# Fitting a minibinder to a HEAT repeat protein

A lone tryptophan sits in a helix of our target, a HEAT repeat domain-containing protein from an unclassified Pseudomonas. The site around it mixes histidines, charged residues and small nonpolar side chains.

Target sequence: MTSNLEQKVTSAIHAFCEAAIEKGTFASPAKKDHQLHKIMSTAVNELRTFGSYGLSALKDIMQHESPYVRIWAATEMLTNGDETAKAVLISLAAEEGLLGASAKAVLNEHVKGRLRSPFSVSKT

Starting three-helix minibinder: SPNYGYYVSKSEGVVKEAFEKAKEIGDDSRETVRELAREILEELGEEASDELLDFIVDLYEEEVR

Every structure and outcome here expresses a computational prediction of the interface, with no laboratory measurement behind it. Each trial is compared with the parent sequence, the best design so far, and replacements are carried forward only when they improve on it.

## Trial 1

Q: What happens with Glu12Phe/Leu59Met, in the binder's first and third helices?

A: The variant greatly underperforms in silico, and no reliable binding arrangement emerges. In the parent sequence, Glu12 forms a salt bridge with target Lys23 and a hydrogen bond with target Ser102, while Leu59 rests against target Ala105. Phenylalanine can supply neither polar interaction, a plausible cause, although Met59 may contribute.

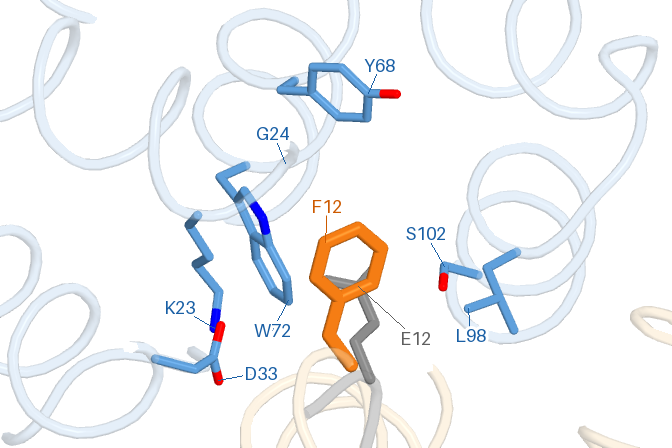
Glu12Phe near target Lys23, Asp33, Trp72 and Ser102, with the old side chain gray, the new one orange and target residues blue. Dashes in these pictures mark polar contacts in a single prediction; the text follows the consensus of the predictions, so the two can differ.

## Trial 2

Q: How does Asn3Glu/Tyr4Phe fare, where the binder's opening loop enters helix 1?

A: It underperforms in silico. Glu3 gains a salt bridge with target Arg116 but gives up asparagine's hydrogen bonds to target Ser122 and the Ser117 backbone. Phe4 still lies against target Glu109 and Arg114. Elsewhere, binder Lys16 loses its hydrogen bond to the target's Phe26 backbone. Either replacement could be responsible.

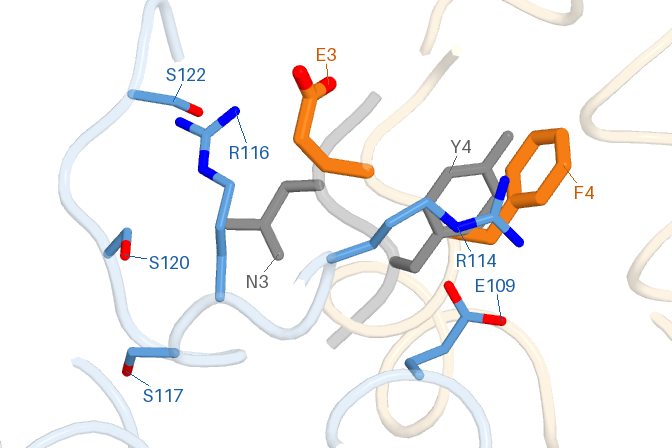
Asn3Glu/Tyr4Phe beside target Glu109, Arg114, Arg116 and Ser117.

## Trial 3

Q: What about Thr32Val, in helix 2?

A: This replacement underperforms in silico. Neither side chain has a lasting contact with the target, yet binder Glu12 loses its salt bridge to target Lys23. The effect may be indirect, since local contacts do not explain it.

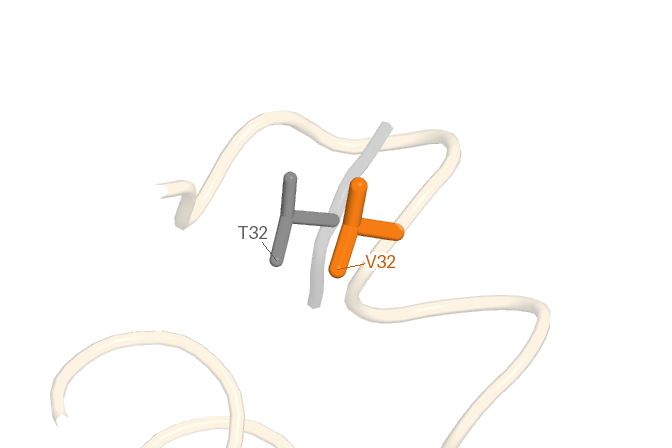
Thr32Val, with no target residue near enough to draw.

## Trial 4

Q: What follows from Ser9Gln/Glu46Thr, in helix 1 and a loop?

A: The pair underperforms in silico by a wide margin, leaving the binder's placement uncertain. Ser9 normally nestles against target Trp72 and hydrogen-bonds to target His37 and, through its own backbone, target Lys23. Glu46 only grazes target His34. Glutamine may be too long for serine's niche, though its effect is not isolated.

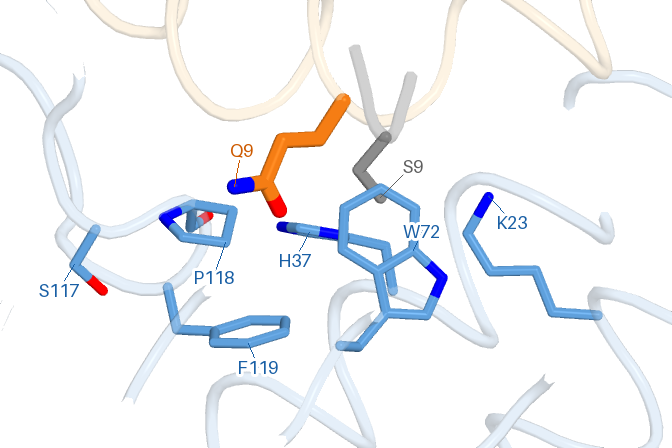
Ser9Gln, overlaid on the parent pose, among target Lys23, His37 and Trp72.

## Trial 5

Q: How does helix 1 respond to Tyr4Ala/Lys10Arg?

A: In silico, the design underperforms severely. Ala4 still meets target Glu109 but no longer reaches Arg114. Arg10 lies along target His34 and His37, without lysine's hydrogen bond to His34. Losing the broad aromatic surface is a reasonable explanation, but arginine may share the blame.

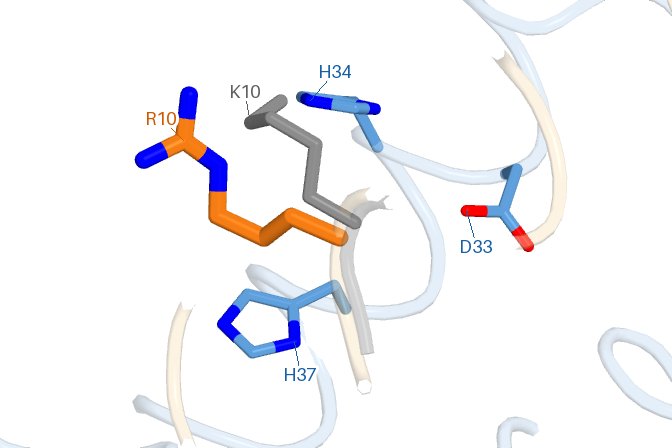
Lys10Arg beside target Asp33, His34 and His37.

## Trial 6

Q: And Phe55Leu/Glu63Asp, which shortens side chains in helix 3?

A: The result underperforms in silico. Position 55 shifts its faint contact from target Glu109 to Ala105, and Asp63 hydrogen-bonds to the target backbone at Leu98 instead of Gly97. Binder Tyr60 leaves target Leu98 and Ala101, while binder Leu59 and Glu62 pick up Ala101. The helix appears to settle differently, perhaps less favorably.

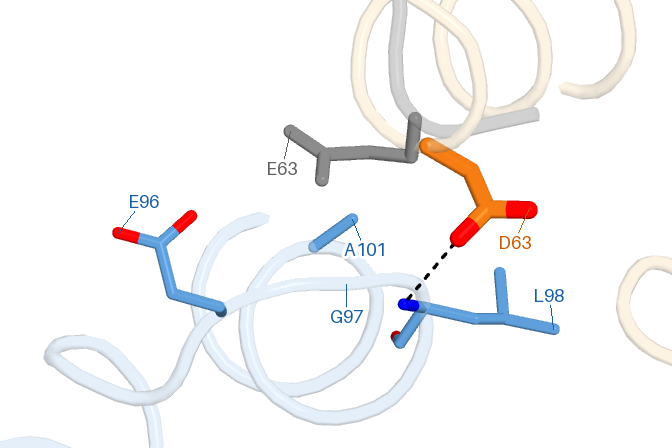
Glu63Asp near target Gly97, Leu98 and Ala101.

## Trial 7

Q: What comes of Pro2Leu/Tyr60Trp, at opposite ends of the binder?

A: This combination underperforms in silico. Pro2's backbone hydrogen bond to target Arg116 disappears, as do Tyr60's packing against target Leu98 and Ala101 and its hydrogen bond to Ser102. Neither newcomer engages the target steadily. The larger indole may fit poorly, or the loop may miss proline's rigidity.

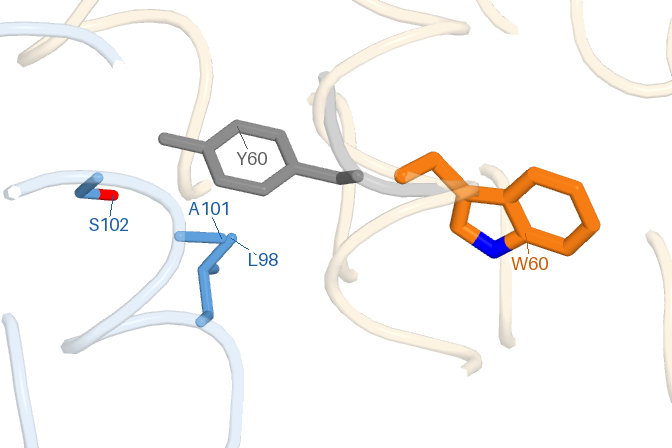
Tyr60Trp with target Leu98, Ala101 and Ser102.

## Trial 8

Q: Where does Glu17Gln/Val64Gln, in helices 1 and 3, leave the design?

A: It underperforms heavily in silico. Gln17 retains the hydrogen bond to the target's Ala30 backbone but not the packing there. Gln64 gives up valine's contact with target Leu98, possibly because a polar amide suits that greasy surface poorly. Binder Asn3, Tyr6 and Val8 also lose contacts, so the disturbance spreads.

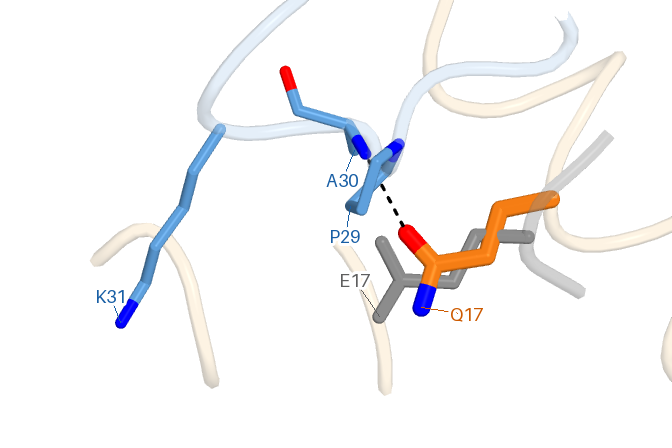
Glu17Gln beside target Pro29, Ala30 and Lys31.

## Trial 9

Q: What does Tyr4Phe do alone?

A: Even alone, it underperforms in silico. The ring stays against target Glu109 and Arg114, while binder Lys16 again loses its bond to the target's Phe26 backbone. This replacement could therefore account for trial 2. The hydroxyl seems to matter, though the local contacts do not show why.

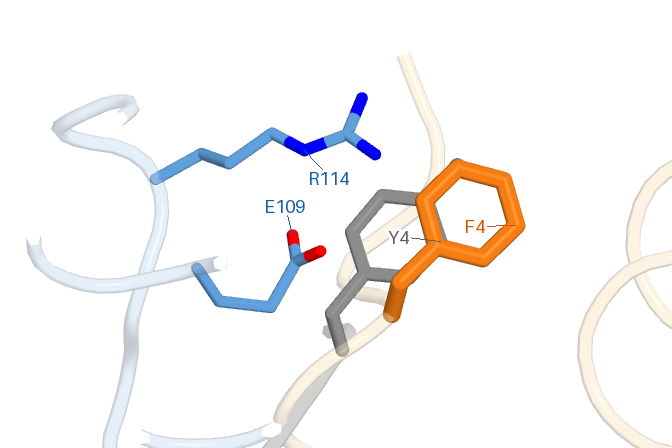
Tyr4Phe with target Glu109 and Arg114.

## Trial 10

Q: What should we expect from Tyr6Asn/Gly13Arg, both in helix 1?

A: The variant greatly underperforms in silico and cannot be placed with confidence. In the parent sequence, Tyr6 leans on target His37, and Gly13 skims target Ala30 and Asp33. Asparagine removes an aromatic face, while arginine may crowd a close approach between the proteins. Either could be costly.

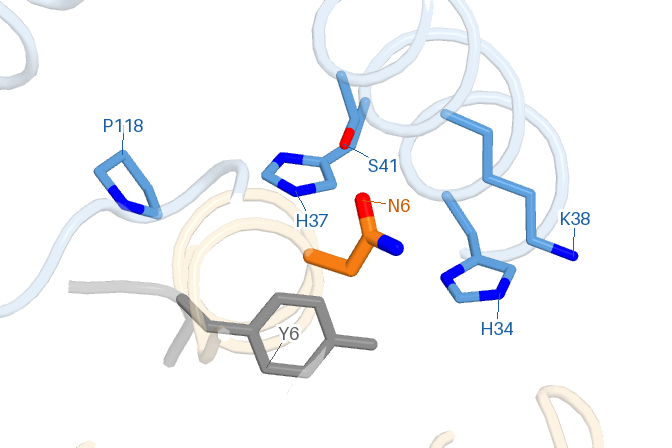
Tyr6Asn, overlaid on the parent pose, near target His34, His37 and Pro118.

## Trial 11

Q: How does Val8Ala, in the same helix, compare?

A: It underperforms in silico, and the gap is large. Valine fits against target Trp72, Ser102 and Ala105, whereas alanine merely brushes Trp72. Hydrogen bonds from binder Ser9 to target Lys23 and from binder Glu12 to target Ser102 also vanish. Branched hydrophobic bulk here probably seats the helix for its polar neighbors.

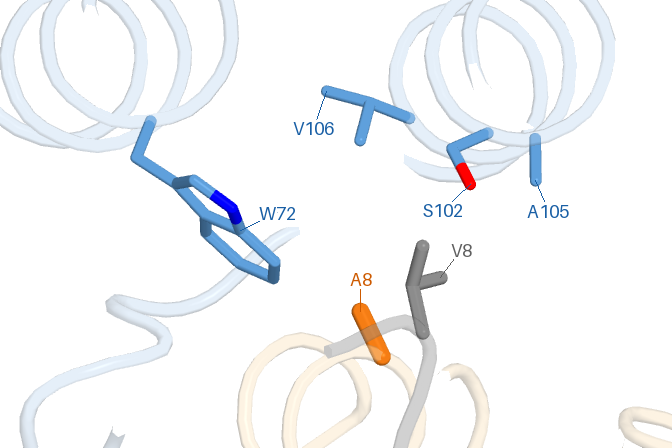
Val8Ala among target Trp72, Ser102, Ala105 and Val106.

## Trial 12

Q: What happens with Tyr7Trp/Asp28Asn, in helix 1 and the following loop?

A: The pair outperforms in silico and becomes the parent sequence. Neither original residue holds a target contact, nor does Asn28, and Trp7 only grazes target Lys123. However, binder Asn3 gains hydrogen bonds to the target backbone at Ser122 and Lys123, while binder Leu59 and Tyr60 lose packing. The benefit may be indirect and cannot be assigned to either replacement.

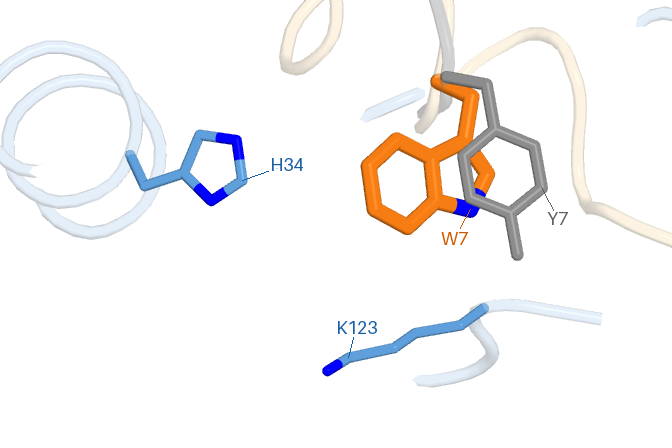
Tyr7Trp near target His34 and Lys123.

## Trial 13

Q: What about the loop replacement Glu46Met?

A: In silico, it underperforms by a long way. In the current parent sequence, Glu46 forms a salt bridge with target Lys123. Uncharged methionine finds no lasting partner, and binder Asn3 loses its newly acquired contacts. The charge pair plausibly helps hold the target's tail against the binder.

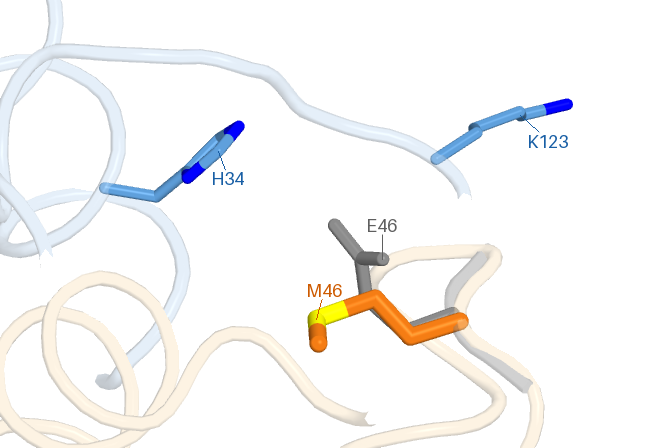
Glu46Met with target His34 and Lys123.

## Trial 14

Q: How does Glu17Arg, a charge reversal in helix 1, fare?

A: It underperforms sharply in silico, yielding no dependable model of the complex. Glu17 hydrogen-bonds to the target's Ala30 backbone near the start of a helix, where exposed amide groups generally welcome an acceptor. Arginine's positive, hydrogen-donating side chain is probably a poor match.

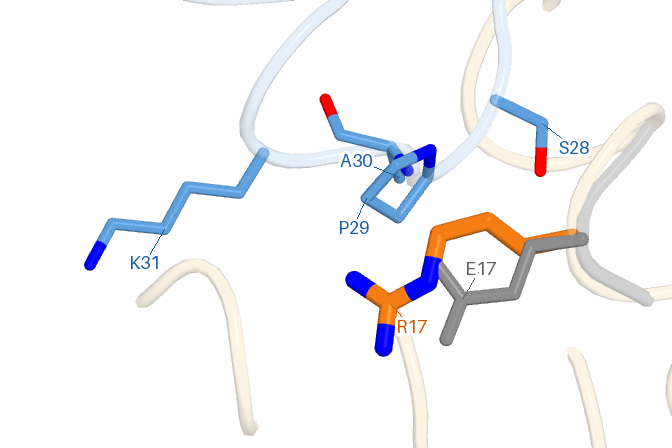
Glu17Arg, overlaid on the parent pose, beside target Ser28, Pro29, Ala30 and Lys31.

## Trial 15

Q: What follows from Val8Ile/Val57Ala, in helices 1 and 3?

A: The variant roughly matches the parent sequence in silico and is not kept. Ile8 meets target Trp72, Ser102, Ala105 and Val106, just as valine now does, and position 57 stays off the interface. Binder Tyr4 gains a hydrogen bond to target Arg114, while binder Asn3 releases target Lys123. The replacements may each be neutral, or they may cancel.

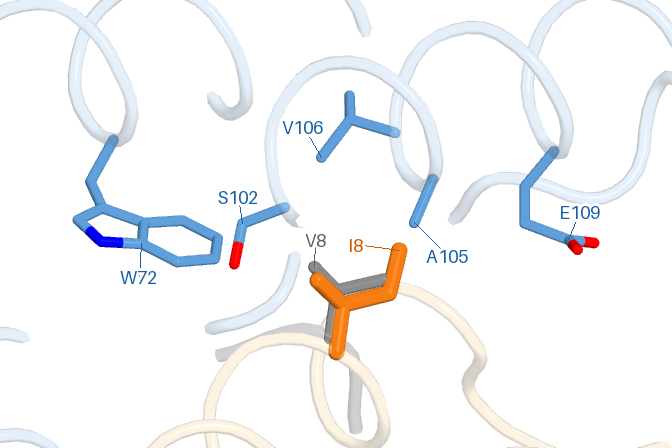
Val8Ile among target Trp72, Ser102, Ala105 and Val106.

## Trial 16

Q: And with a different partner in helix 3, as Val8Ile/Glu63Phe?

A: This design outperforms in silico, so both replacements are carried forward. Ile8 keeps valine's neighbors, and Phe63 covers target Gly97 and Leu98 as glutamate does. Binder Glu62 also gains contact with target Lys104. A nonpolar ring may suit the Leu98 patch better than a carboxylate. Trial 15 points toward Phe63 as the contributor, but Val57Ala clouds that comparison.

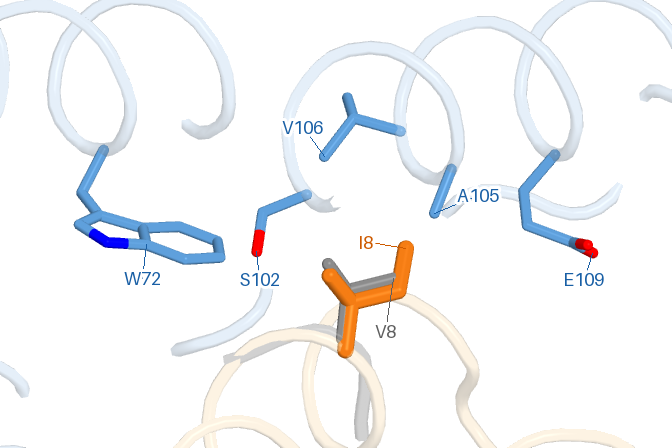
Val8Ile with target Trp72, Ser102, Ala105, Val106 and Glu109.

## Trial 17

Q: What does Lys10Leu do in helix 1?

A: It outperforms the parent sequence in silico and is kept. Lys10 lies against target His34 and His37 and bonds to His34 through its backbone, whereas leucine only brushes His34. Other binder residues gain contacts: Tyr6 with target His34, Ser9 with target His37, and Tyr4 through a hydrogen bond to target Arg114. Binder Asn3 lets go of target Lys123. Removing a long, positive side chain may let the neighbors settle against the histidines.

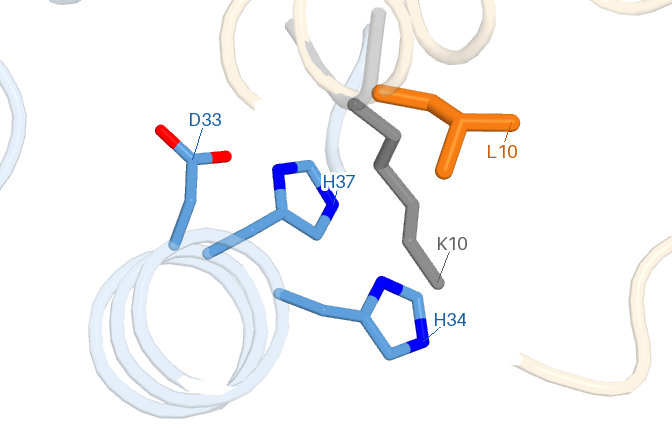
Lys10Leu beside target Asp33, His34 and His37.

## What the target wants

The best design carries Tyr7Trp/Val8Ile/Lys10Leu/Asp28Asn/Glu63Phe. It greatly outperforms the start in silico, with a confidently predicted interface.

Final sequence: SPNYGYWISLSEGVVKEAFEKAKEIGDNSRETVRELAREILEELGEEASDELLDFIVDLYEEFVR

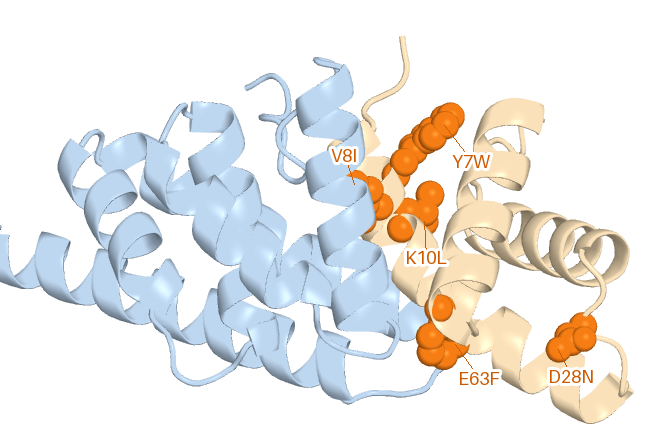
The final complex, with the target pale blue, the binder pale orange and side chains that differ from the start as orange spheres.

The predictions favor an interface carried by binder helix 1. Position 8 calls for valine or isoleucine against target Trp72, with a small polar serine next door at 9. Tyrosine is preferred at 4, against target Glu109 and Arg114, and leucine is preferred over lysine at 10. The best design also retains aromatic Tyr6 beside the target's histidines, Glu12 paired with target Lys23, Lys16 paired with target Asp33, tiny Gly13, and Glu17 bonded to the target's Ala30 backbone.

Beyond that helix, the favored design places nonpolar Leu44 against target Ala30 and Lys31, and Leu59 and Phe63 around target Leu98. Acidic Glu62 pairs with target Lys104, and glutamate is preferred over methionine at binder position 46.

The predictions argue most directly against shrinking binder position 8, reversing the charge at 17, removing the hydroxyl at 4 or 32, and making 46 nonpolar. Paired replacements suggest, less firmly, avoiding bulky side chains at 9, 12 and 13.